# Redesigning a helical minibinder against a bacterial crystallin-fold protein

The target is a Beta/gamma crystallin 'Greek key' domain-containing protein from bacteria.

Target sequence: MKKLTLLLMLFSAIASARSGGHGGYRYEPETIFVCRLSPFTDMYIEAGITEALARKNTSHRCQMSQGDGSIFCREDEAKCSASKLITKENEIRSAVVLYAENWQRVNYLEVSEDIPDLSRTDFDGTLSSAIIPPGWQIRFYEGENFTGEFHTEMSGKKSVLNYGKKIRSVQIISRR

Starting binder sequence: DKLEKEIEKIKKSLRSLSKKEFEYVYEFVAKGKEITRSDIREMAEEFPETSSRLIGLIIQLNQMLKQ

This is the structural model for those sequences.
Amino acid sequence: MKKLTLLLMLFSAIASARSGGHGGYRYEPETIFVCRLSPFTDMYIEAGITEALARKNTSHRCQMSQGDGSIFCREDEAKCSASKLITKENEIRSAVVLYAENWQRVNYLEVSEDIPDLSRTDFDGTLSSAIIPPGWQIRFYEGENFTGEFHTEMSGKKSVLNYGKKIRSVQIISRR
Amino acid sequence: DKLEKEIEKIKKSLRSLSKKEFEYVYEFVAKGKEITRSDIREMAEEFPETSSRLIGLIIQLNQMLKQ
């Protein structure tokens, strides 16, 4: 397919203005997932830092248009792929990255120190997943100030949807 | 014919964007710009309600234009 022809078909009404913005309080994930649902004549495409989040975002967008509970908008019906993000440098990640479930946006928080109360951070939304550096061990507590039931996670991408709504504090148990 | 239907679905999705959102996606796709970690952060701040959609569209469209 000719690139110019496709661009003209897709972008038939274009203004040249580019909006800018800055508020950079988060680190970006290394891999991002893109899911799509295409019921009937529609297409819903959403990204997420985990496949589960991308599926949820896609399903939610689909249901907002098609109706709550539509069988055409089920998360398991979405087709998903992973995409590698481009970095300018060979950065070694030196913090845990927490991701919030926000059906309207990708949101995250870098954690390099213990957090005794998540509500006192700018972390907005329900904790849904985490990227934990190699050699690190993290403990997620359901109470403030490292109290209550806790869940320990080790290096890698971790989906925590099953308990993330309850988490109030985060403790770095070990690094490296 | 199959490709035409896919293009029409994507056009419909693009028409649902605001003017600023549409221009942002166009800037990346028309110039062949690959999305970076800092771009995701900027989108989350600029378009807090739709950033996941814009990111997904940019990635999907760039892939389609490469093939």

Every structure described here is a computer model and every outcome a prediction drawn from the modelled interface; nothing has been measured.

## Trial 1: E42H and L65F

The starting design is the first reference. Its Glu42, on helix 3, has no lasting contact with the target. Its Leu65, near the end of helix 4, rests against the target's Leu6 and Leu7, on an oily helix. E42H swaps an acid for an imidazole ring, and L65F swaps a branched aliphatic chain for a flat aromatic one.

The pair is predicted to be deleterious, so the reference stays. The model finds no reliable placement for the variant, which leaves its new contacts unreadable. Phenylalanine is as greasy as leucine but bulkier, and may fit less well there.

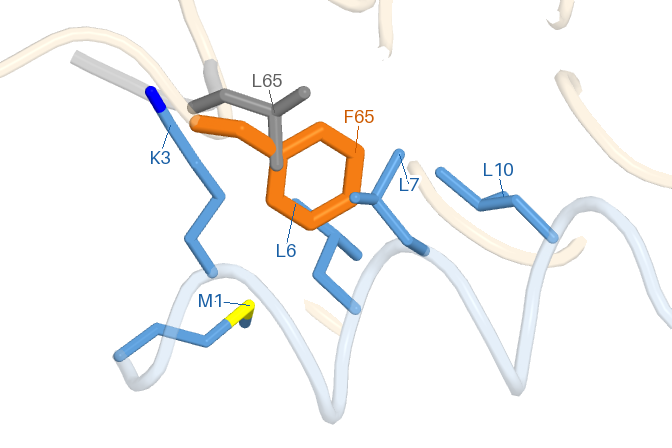
L65F on the binder, with the old side chain in gray, the new one in orange and the target's Met1, Lys3, Leu6, Leu7 and Leu10 in blue. Each close-up shows one of several predicted models, with close polar atoms joined by dashes; the text counts only contacts that most of the models share.

## Trial 2: K9H and L65V

Binder Lys9, on helix 1, reaches a target loop: its side chain hydrogen-bonds to the backbone of Ser38 and Phe40 and lies along Thr41, Asp42 and Met43. Leu65 again starts against target Leu6 and Leu7. K9H shortens the chain and weakens its positive charge; L65V trims the oily one.

The modelled interface deteriorates, and the reference is unchanged. No dependable pose emerges, so the two effects can't be separated. One likely factor is that histidine, shorter and mostly uncharged, suits a loop containing Asp42 less well than lysine.

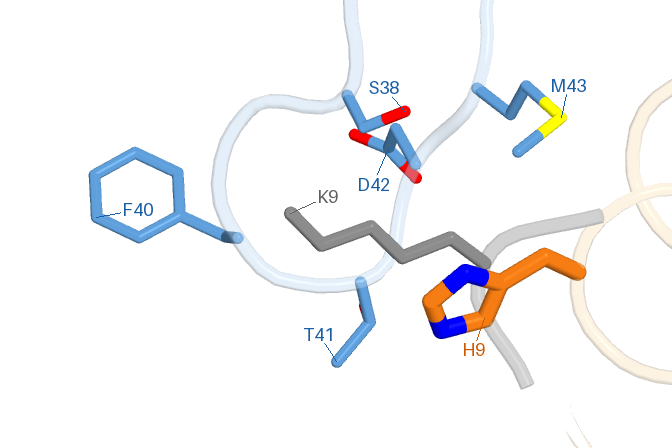
K9H on the binder, beside target residues Ser38, Phe40, Thr41, Asp42 and Met43.

## Trial 3: F22Y and L65I

Binder Phe22, on helix 2, sits against the target's Phe11. F22Y keeps the ring and adds a hydroxyl. L65I keeps leucine's size but moves the branch closer to the backbone, at the position that meets target Leu6 and Leu7.

This pair comes out far behind in the prediction and isn't carried forward. Again the variant can't be placed with confidence. The added hydroxyl may be poorly matched to an oily neighbor, though the isoleucine could equally be responsible.

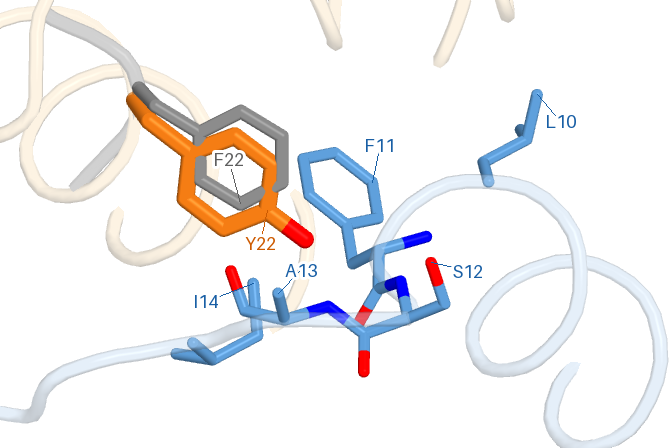
F22Y on the binder, near target residues Leu10, Phe11, Ser12, Ala13 and Ile14.

## Trial 4: R41M and S51I

Binder Arg41, on helix 3, forms a salt bridge with target Glu28. Ser51, at the start of helix 4, has no lasting target contact. R41M replaces a charged chain with a neutral, oily one, while S51I replaces a small polar residue with a larger greasy one.

The substitutions are computed to be highly unfavorable, and the reference holds. With no trustworthy pose, the fate of the Glu28 contact is unknown. Methionine can't form a salt bridge, which probably contributes.

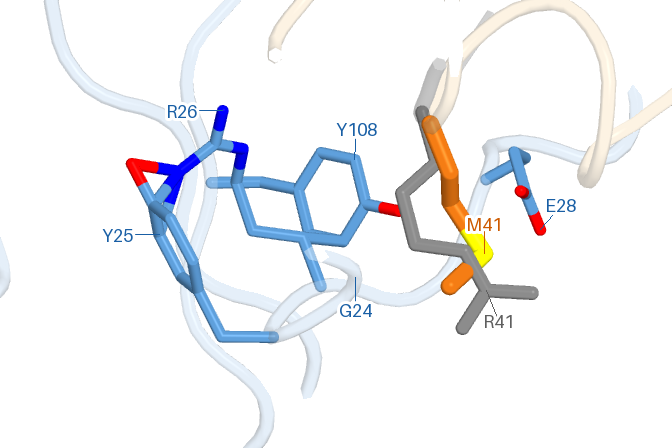
R41M on the binder, with target residues Gly24, Tyr25, Arg26, Glu28 and Tyr108.

## Trial 5: V25Y and G56V

Binder Val25, on helix 2, touches target Phe11. Gly56, on helix 4, only grazes Val34, Ile45 and Ala47, which lie on target strands. V25Y introduces a large aromatic ring; G56V puts a side chain where there was none.

A large loss of affinity is expected, so the reference remains. The model settles on no reliable arrangement. Both substitutions add bulk at the interface, and crowding is a plausible cause.

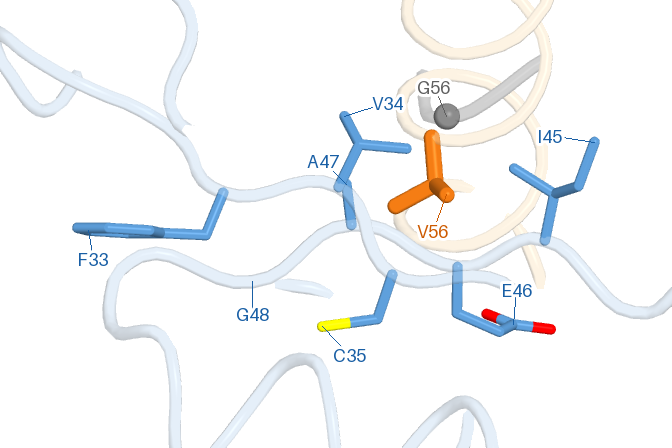
G56V on the binder, near target residues Phe33, Val34, Cys35, Ile45, Glu46, Ala47 and Gly48.

## Trial 6: R15Q and R53H

Binder Arg15, on helix 1, makes no steady contact. Arg53, on helix 4, does much more: its side chain forms a salt bridge with target Glu46, its backbone hydrogen-bonds to the same residue, and it lies against target Arg61, a like charge. R15Q removes one positive charge, and R53H replaces another with a smaller ring.

The modelled interface improves greatly, and this design becomes the new reference. Gln15 still touches nothing steadily. The His53 side chain hydrogen-bonds to the backbone of target Ile45 and also bonds with Arg61, while its own backbone keeps the Glu46 bond. The binder shifts, and its Arg37 gains a salt bridge with target Glu110. Less repulsion from Arg61 may help, but the pair was not split.

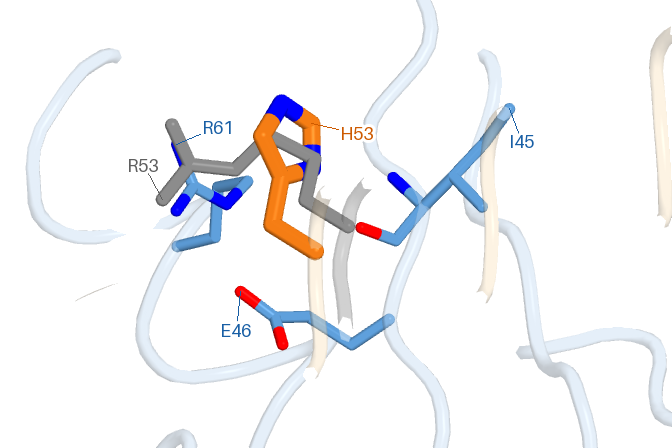
R53H on the binder, with target residues Ile45, Glu46 and Arg61.

## Trial 7: S13K and A44E

In the new reference, the side chain of binder Ser13, on helix 1, hydrogen-bonds to the backbone of target Met43. Ala44, on helix 3, uses its own backbone to bond with target Arg105 and sits against Asn107. S13K and A44E both replace small residues with long, charged ones.

The pair is predicted to be strongly deleterious, and the reference is kept. The variant has no dependable pose. Larger side chains may simply not fit at these close contacts.

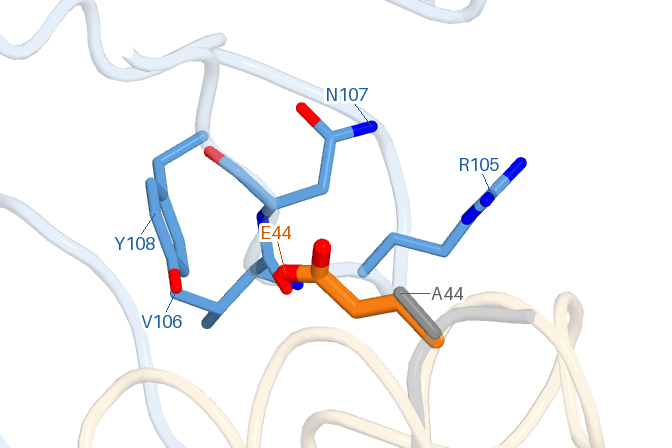
A44E on the binder, near target residues Arg105, Val106, Asn107 and Tyr108.

## Trial 8: S38W and Q60F

Binder Ser38, on helix 3, makes only faint contact with target Tyr108. Gln60, on helix 4, lies against Ile45. Both substitutions, S38W and Q60F, bring in large aromatic rings.

Together they come out behind in the prediction, leaving the reference in place. Trp38 only skims target Thr87 and Arg93, whereas Phe60 reaches Arg36, Met43 and Ile45. Yet the binder moves, and two of its salt bridges disappear: Glu6 with target Arg36, and Arg37 with target Glu110. Losing those charge pairs may outweigh the added aromatic contact.

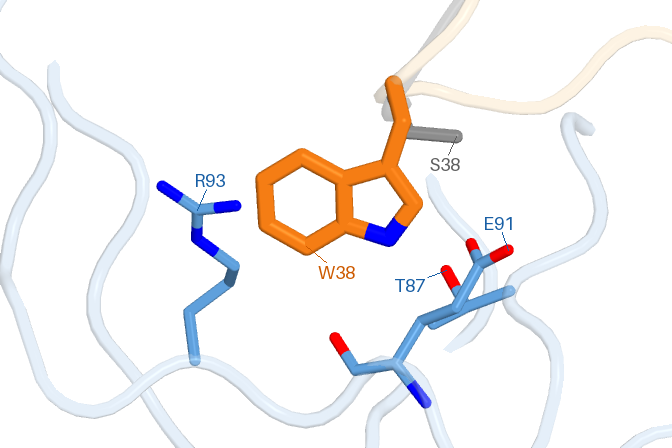
S38W on the binder, with target residues Thr87, Glu91 and Arg93.

## Trial 9: E6Q and I35T

Binder Glu6, on helix 1, pairs with target Arg36 in a salt bridge. Ile35, in the loop before helix 3, shares a backbone-to-backbone hydrogen bond with target Ile86. E6Q removes a charge while keeping similar size; I35T makes an oily residue smaller and more polar.

The substitutions are probably deleterious, though this prediction is less certain, and the reference stands. Gln6 now lies against target Met43 and Thr35 against Leu85, without the earlier bonds. Arg37 also loses its salt bridge with target Glu110. Glutamine's lack of charge plausibly explains the lost Arg36 pairing.

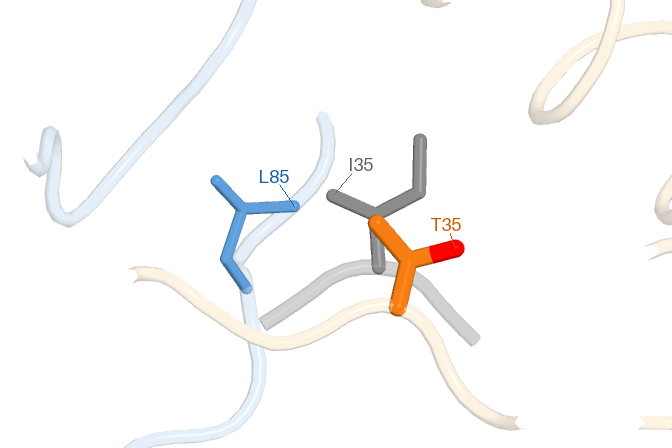
I35T on the binder, beside target residue Leu85.

## Trial 10: K12T and H53F

Binder Lys12, on helix 1, hydrogen-bonds to target Thr41 and forms a salt bridge with Asp42. His53 holds the bonds to Ile45, Glu46 and Arg61 described earlier. K12T gives up a long positive chain for a short neutral one, and H53F keeps a ring but removes its polarity.

Affinity is expected to fall sharply, so nothing is carried forward. No reliable pose is available. Neither new side chain can carry the charge or ring polarity of the old one, a likely but unseparated cause.

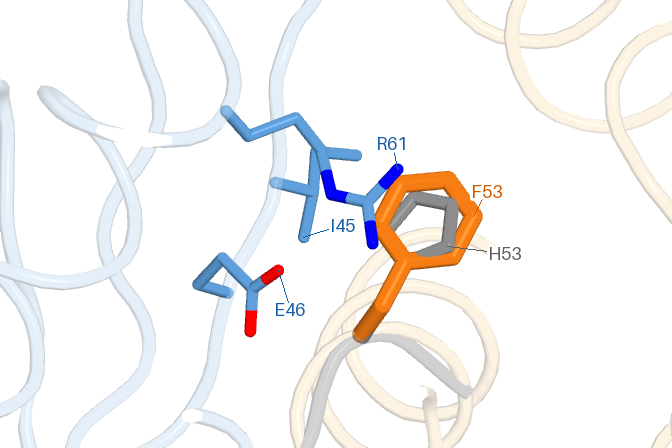
H53F on the binder, with target residues Ile45, Glu46 and Arg61.

## Trial 11: K9N and H53N

Lys9 still holds the target's loop from Ser38 to Met43, and His53 still serves Ile45, Glu46 and Arg61. K9N and H53N both install asparagine, which is polar but short and uncharged.

The result is computed to be very unfavorable, and the reference persists. Here too the variant can't be placed reliably. Asparagine can hydrogen-bond, so polarity alone may not be enough; its smaller size could leave these contacts out of reach.

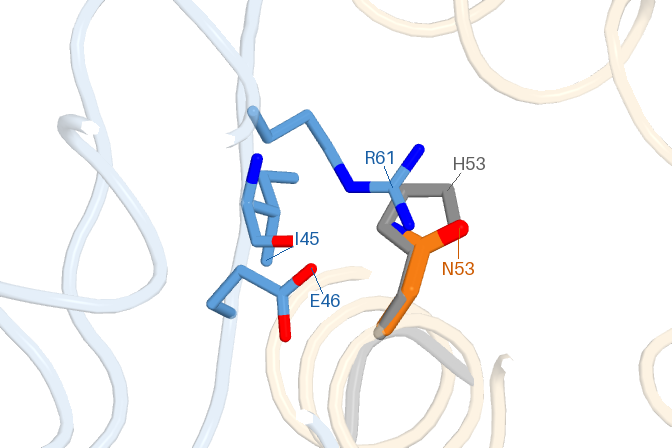
H53N on the binder, near target residues Ile45, Glu46 and Arg61.

## Trial 12: S38W and I59Q

S38W returns with a different partner. Ser38 has its faint contact with target Tyr108, while binder Ile59, on helix 4, rests against Val34 and Ser83. I59Q exchanges an oily chain for a polar one.

The modelled interface deteriorates badly, and the reference is retained. Trp38 finds no lasting contact. Gln59 gains a hydrogen bond with target Ser83 but no longer covers Val34. The pose shifts, and binder Ser52 and Ile55 lose their contacts with target Arg105 and Val106. A polar chain is probably a poor replacement beside Val34.

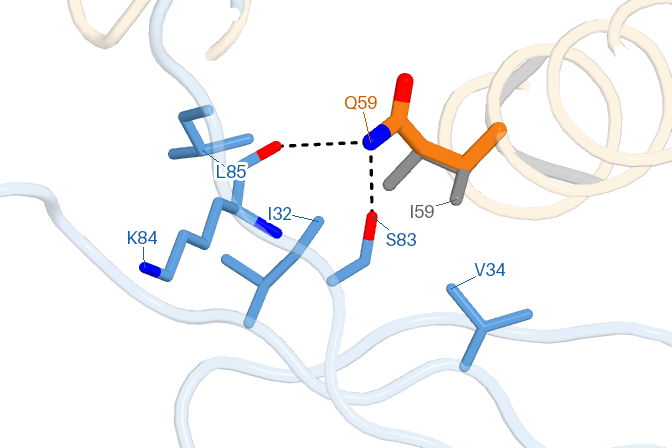
I59Q on the binder, with target residues Ile32, Val34, Ser83, Lys84 and Leu85.

## Trial 13: K9S and I40V

Lys9 makes its usual contacts with the target loop. Binder Ile40, on helix 3, sits against target Leu85 and Val106. K9S leaves a short polar stub, and I40V removes one carbon.

This pair is predicted to be deleterious and is set aside. Ser9 keeps a hydrogen bond to the backbone of target Thr41 and touches Met43, but loses the rest. Val40 moves to Pro29 and Ile32. Arg37 shifts as well, trading its salt bridge with target Glu110 for bonds to the backbone of Glu28 and Pro29. Serine's short, neutral chain likely accounts for the thinner contact with the loop.

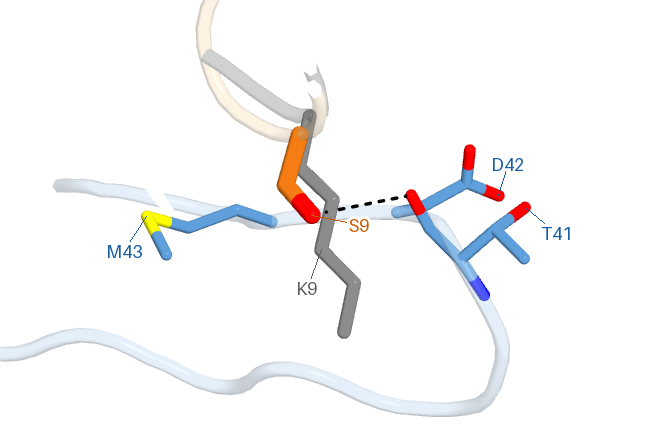
K9S on the binder, beside target residues Thr41, Asp42 and Met43.

## Trial 14: R37K and G56Q

Binder Arg37, at the start of helix 3, forms salt bridges with target Glu30 and Glu110 and lies against Val97 and Tyr108, despite the like charge of Arg93 nearby. Gly56 grazes Val34, Ile45 and Ala47. R37K preserves the positive charge; G56Q adds a long polar chain.

The prediction places the pair far behind, and the reference doesn't change. The model offers no dependable pose. Since charge is preserved at position 37, the added bulk at position 56 is one plausible culprit, but the trial can't settle it.

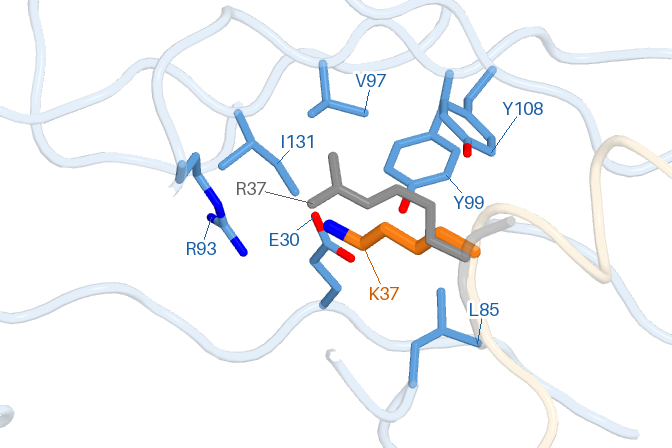
R37K on the binder, with target residues Glu30, Leu85, Arg93, Val97, Tyr99, Tyr108 and Ile131.

## Trial 15: L57R and I59K

Both positions are on helix 4. Binder Leu57 only brushes target Ile45, while Ile59 covers Val34 and Ser83. L57R and I59K turn two oily residues into positively charged ones.

A large drop in affinity is expected, so the reference survives. No pose can be trusted. Charged chains are costly to place against oily residues such as Val34 and Ile45, which fits the result.

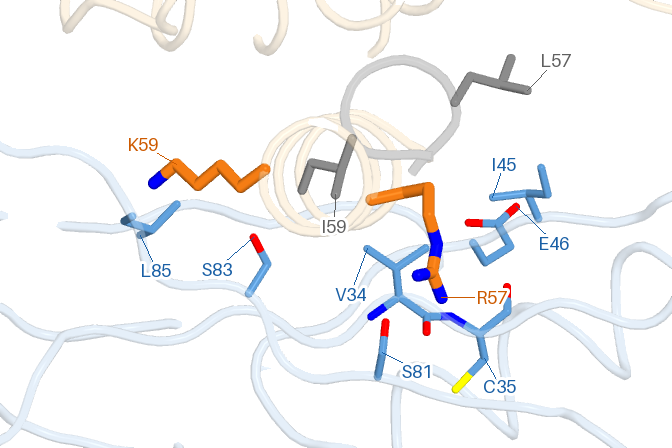
L57R and I59K on the binder, near target residues Val34, Cys35, Ile45, Glu46, Ser81, Ser83 and Leu85.

## Trial 16: A44V and L57Y

Binder Ala44 bonds through its backbone to target Arg105 and touches Asn107; Leu57 brushes Ile45. A44V adds modest bulk, and L57Y adds a polar-tipped ring.

The combination is predicted to be strongly deleterious, and the reference remains. Val44 now touches target Arg105 and Val106, and Tyr57 sits more firmly against Ile45. In exchange, the Ala44 backbone bond is gone, as are Ser13's bond to Met43 and the contacts of Ser52 and Ile55 with Arg105 and Val106. The extra bulk at position 44 may disturb this close fit.

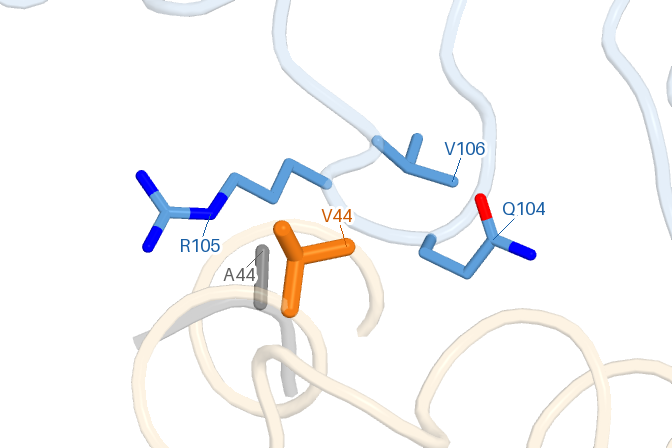
A44V on the binder, with target residues Gln104, Arg105 and Val106.

## Trial 17: E23D and E34F

Binder Glu23, on helix 2, has no steady contact. Glu34, in the loop before helix 3, lies against target Ile86. E23D shortens an acid without changing its charge, and E34F replaces an acid with an aromatic ring.

The pair comes out ahead in the prediction and becomes the new reference. Asp23 forms a salt bridge with target Lys2, and Phe34 touches both His22 and Ile86. Binder Ile40 and Ile55 lose contact with Val106 as the pose shifts. An aromatic ring should suit Ile86 better than a charged acid does, but the credit can't be divided.

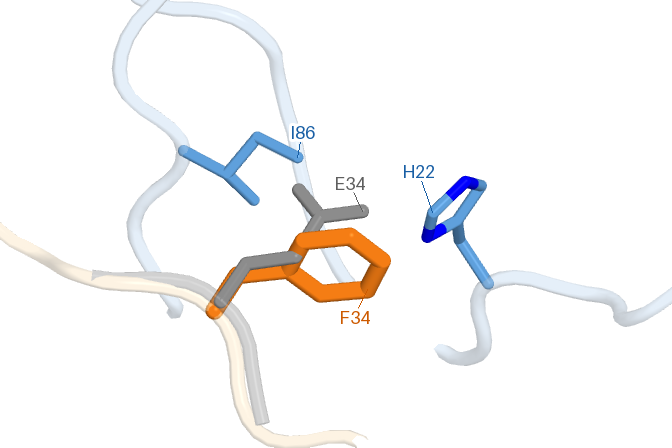
E34F on the binder, beside target residues His22 and Ile86.

## Trial 18: I7M and S13F

Binder Ile7, on helix 1, lies against target Leu10 and Phe11, and Ser13 hydrogen-bonds to the backbone of Met43. I7M swaps in a longer, more flexible oily chain; S13F swaps a small polar residue for a large ring.

The modelled interface deteriorates greatly, and the reference is left as it was. Met7 keeps its contacts and adds Leu7, while Phe13 touches target Met43 and Ile45. However, Ser13's hydrogen bond is lost, and Lys9 no longer lies against Asp42 and Met43. Phenylalanine's inability to replace that bond may matter, though the contacts don't fully explain so large a drop.

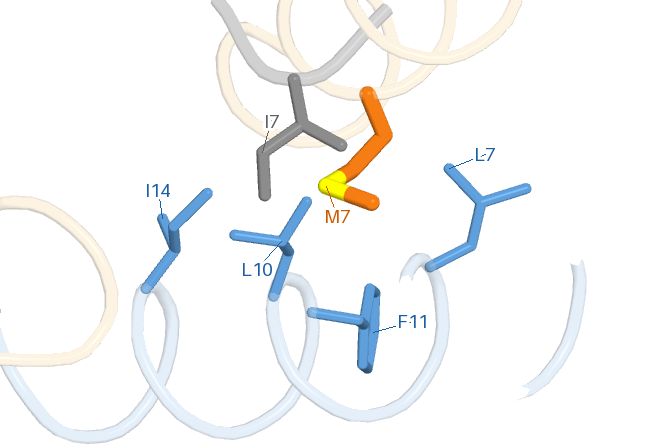
I7M on the binder, with target residues Leu7, Leu10, Phe11 and Ile14.

## The final design

The best design overall is the one from trial 17. It carries R15Q, E23D, E34F and R53H, and its predicted gain over the start is large.

Final binder sequence: DKLEKEIEKIKKSLQSLSKKEFDYVYEFVAKGKFITRSDIREMAEEFPETSSHLIGLIIQLNQMLKQ

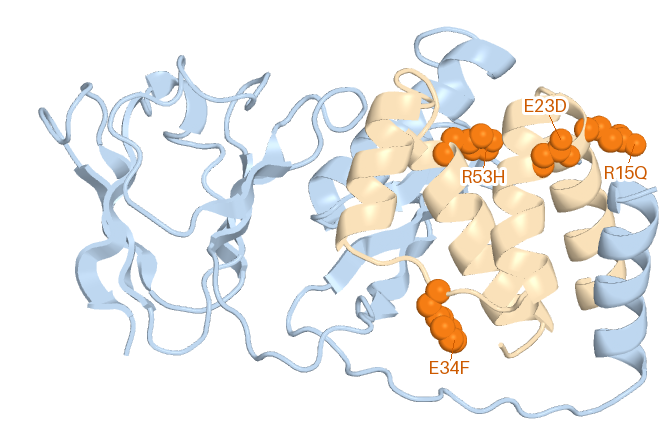
The whole final complex, with the target in pale blue, the binder in pale orange and the side chains that differ from the start shown as orange spheres.

## What this target wants from a binder

The predictions favor three kinds of contact. First, the target's oily N-terminal helix, including Leu6, Leu10 and Phe11, is met by greasy binder residues such as Ile7, Phe22, Leu61 and Leu65. Phenylalanine, valine and isoleucine at position 65 all appeared in losing pairs, so leucine is the safer choice, though never tested alone.

Second, charges should match. Lys9 and Lys12 serve the loop around Asp42, Glu6 pairs with Arg36, and Arg37 pairs with Glu30 and Glu110. Histidine, asparagine and serine at position 9 all fared worse in company. Asp23, facing Lys2, arrived in a winning pair.

Third, the strands around Val34 and Ile45 favor a close fit. Ile59 should stay oily; glutamine and lysine there both belonged to losing pairs. Gly56, Ser13 and Ala44 are best kept small, since every larger replacement tried came with a predicted loss. His53 looks well suited to Ile45, Glu46 and Arg61, where phenylalanine and asparagine did not hold up, and Phe34 looks useful beside His22 and Ile86.

What to avoid is bulk at the tight positions, charge against the oily strands, and tryptophan at position 38, which lost with two different partners. Because every trial changed two residues at once, these are leanings rather than rules, and single substitutions would be the natural way to test them.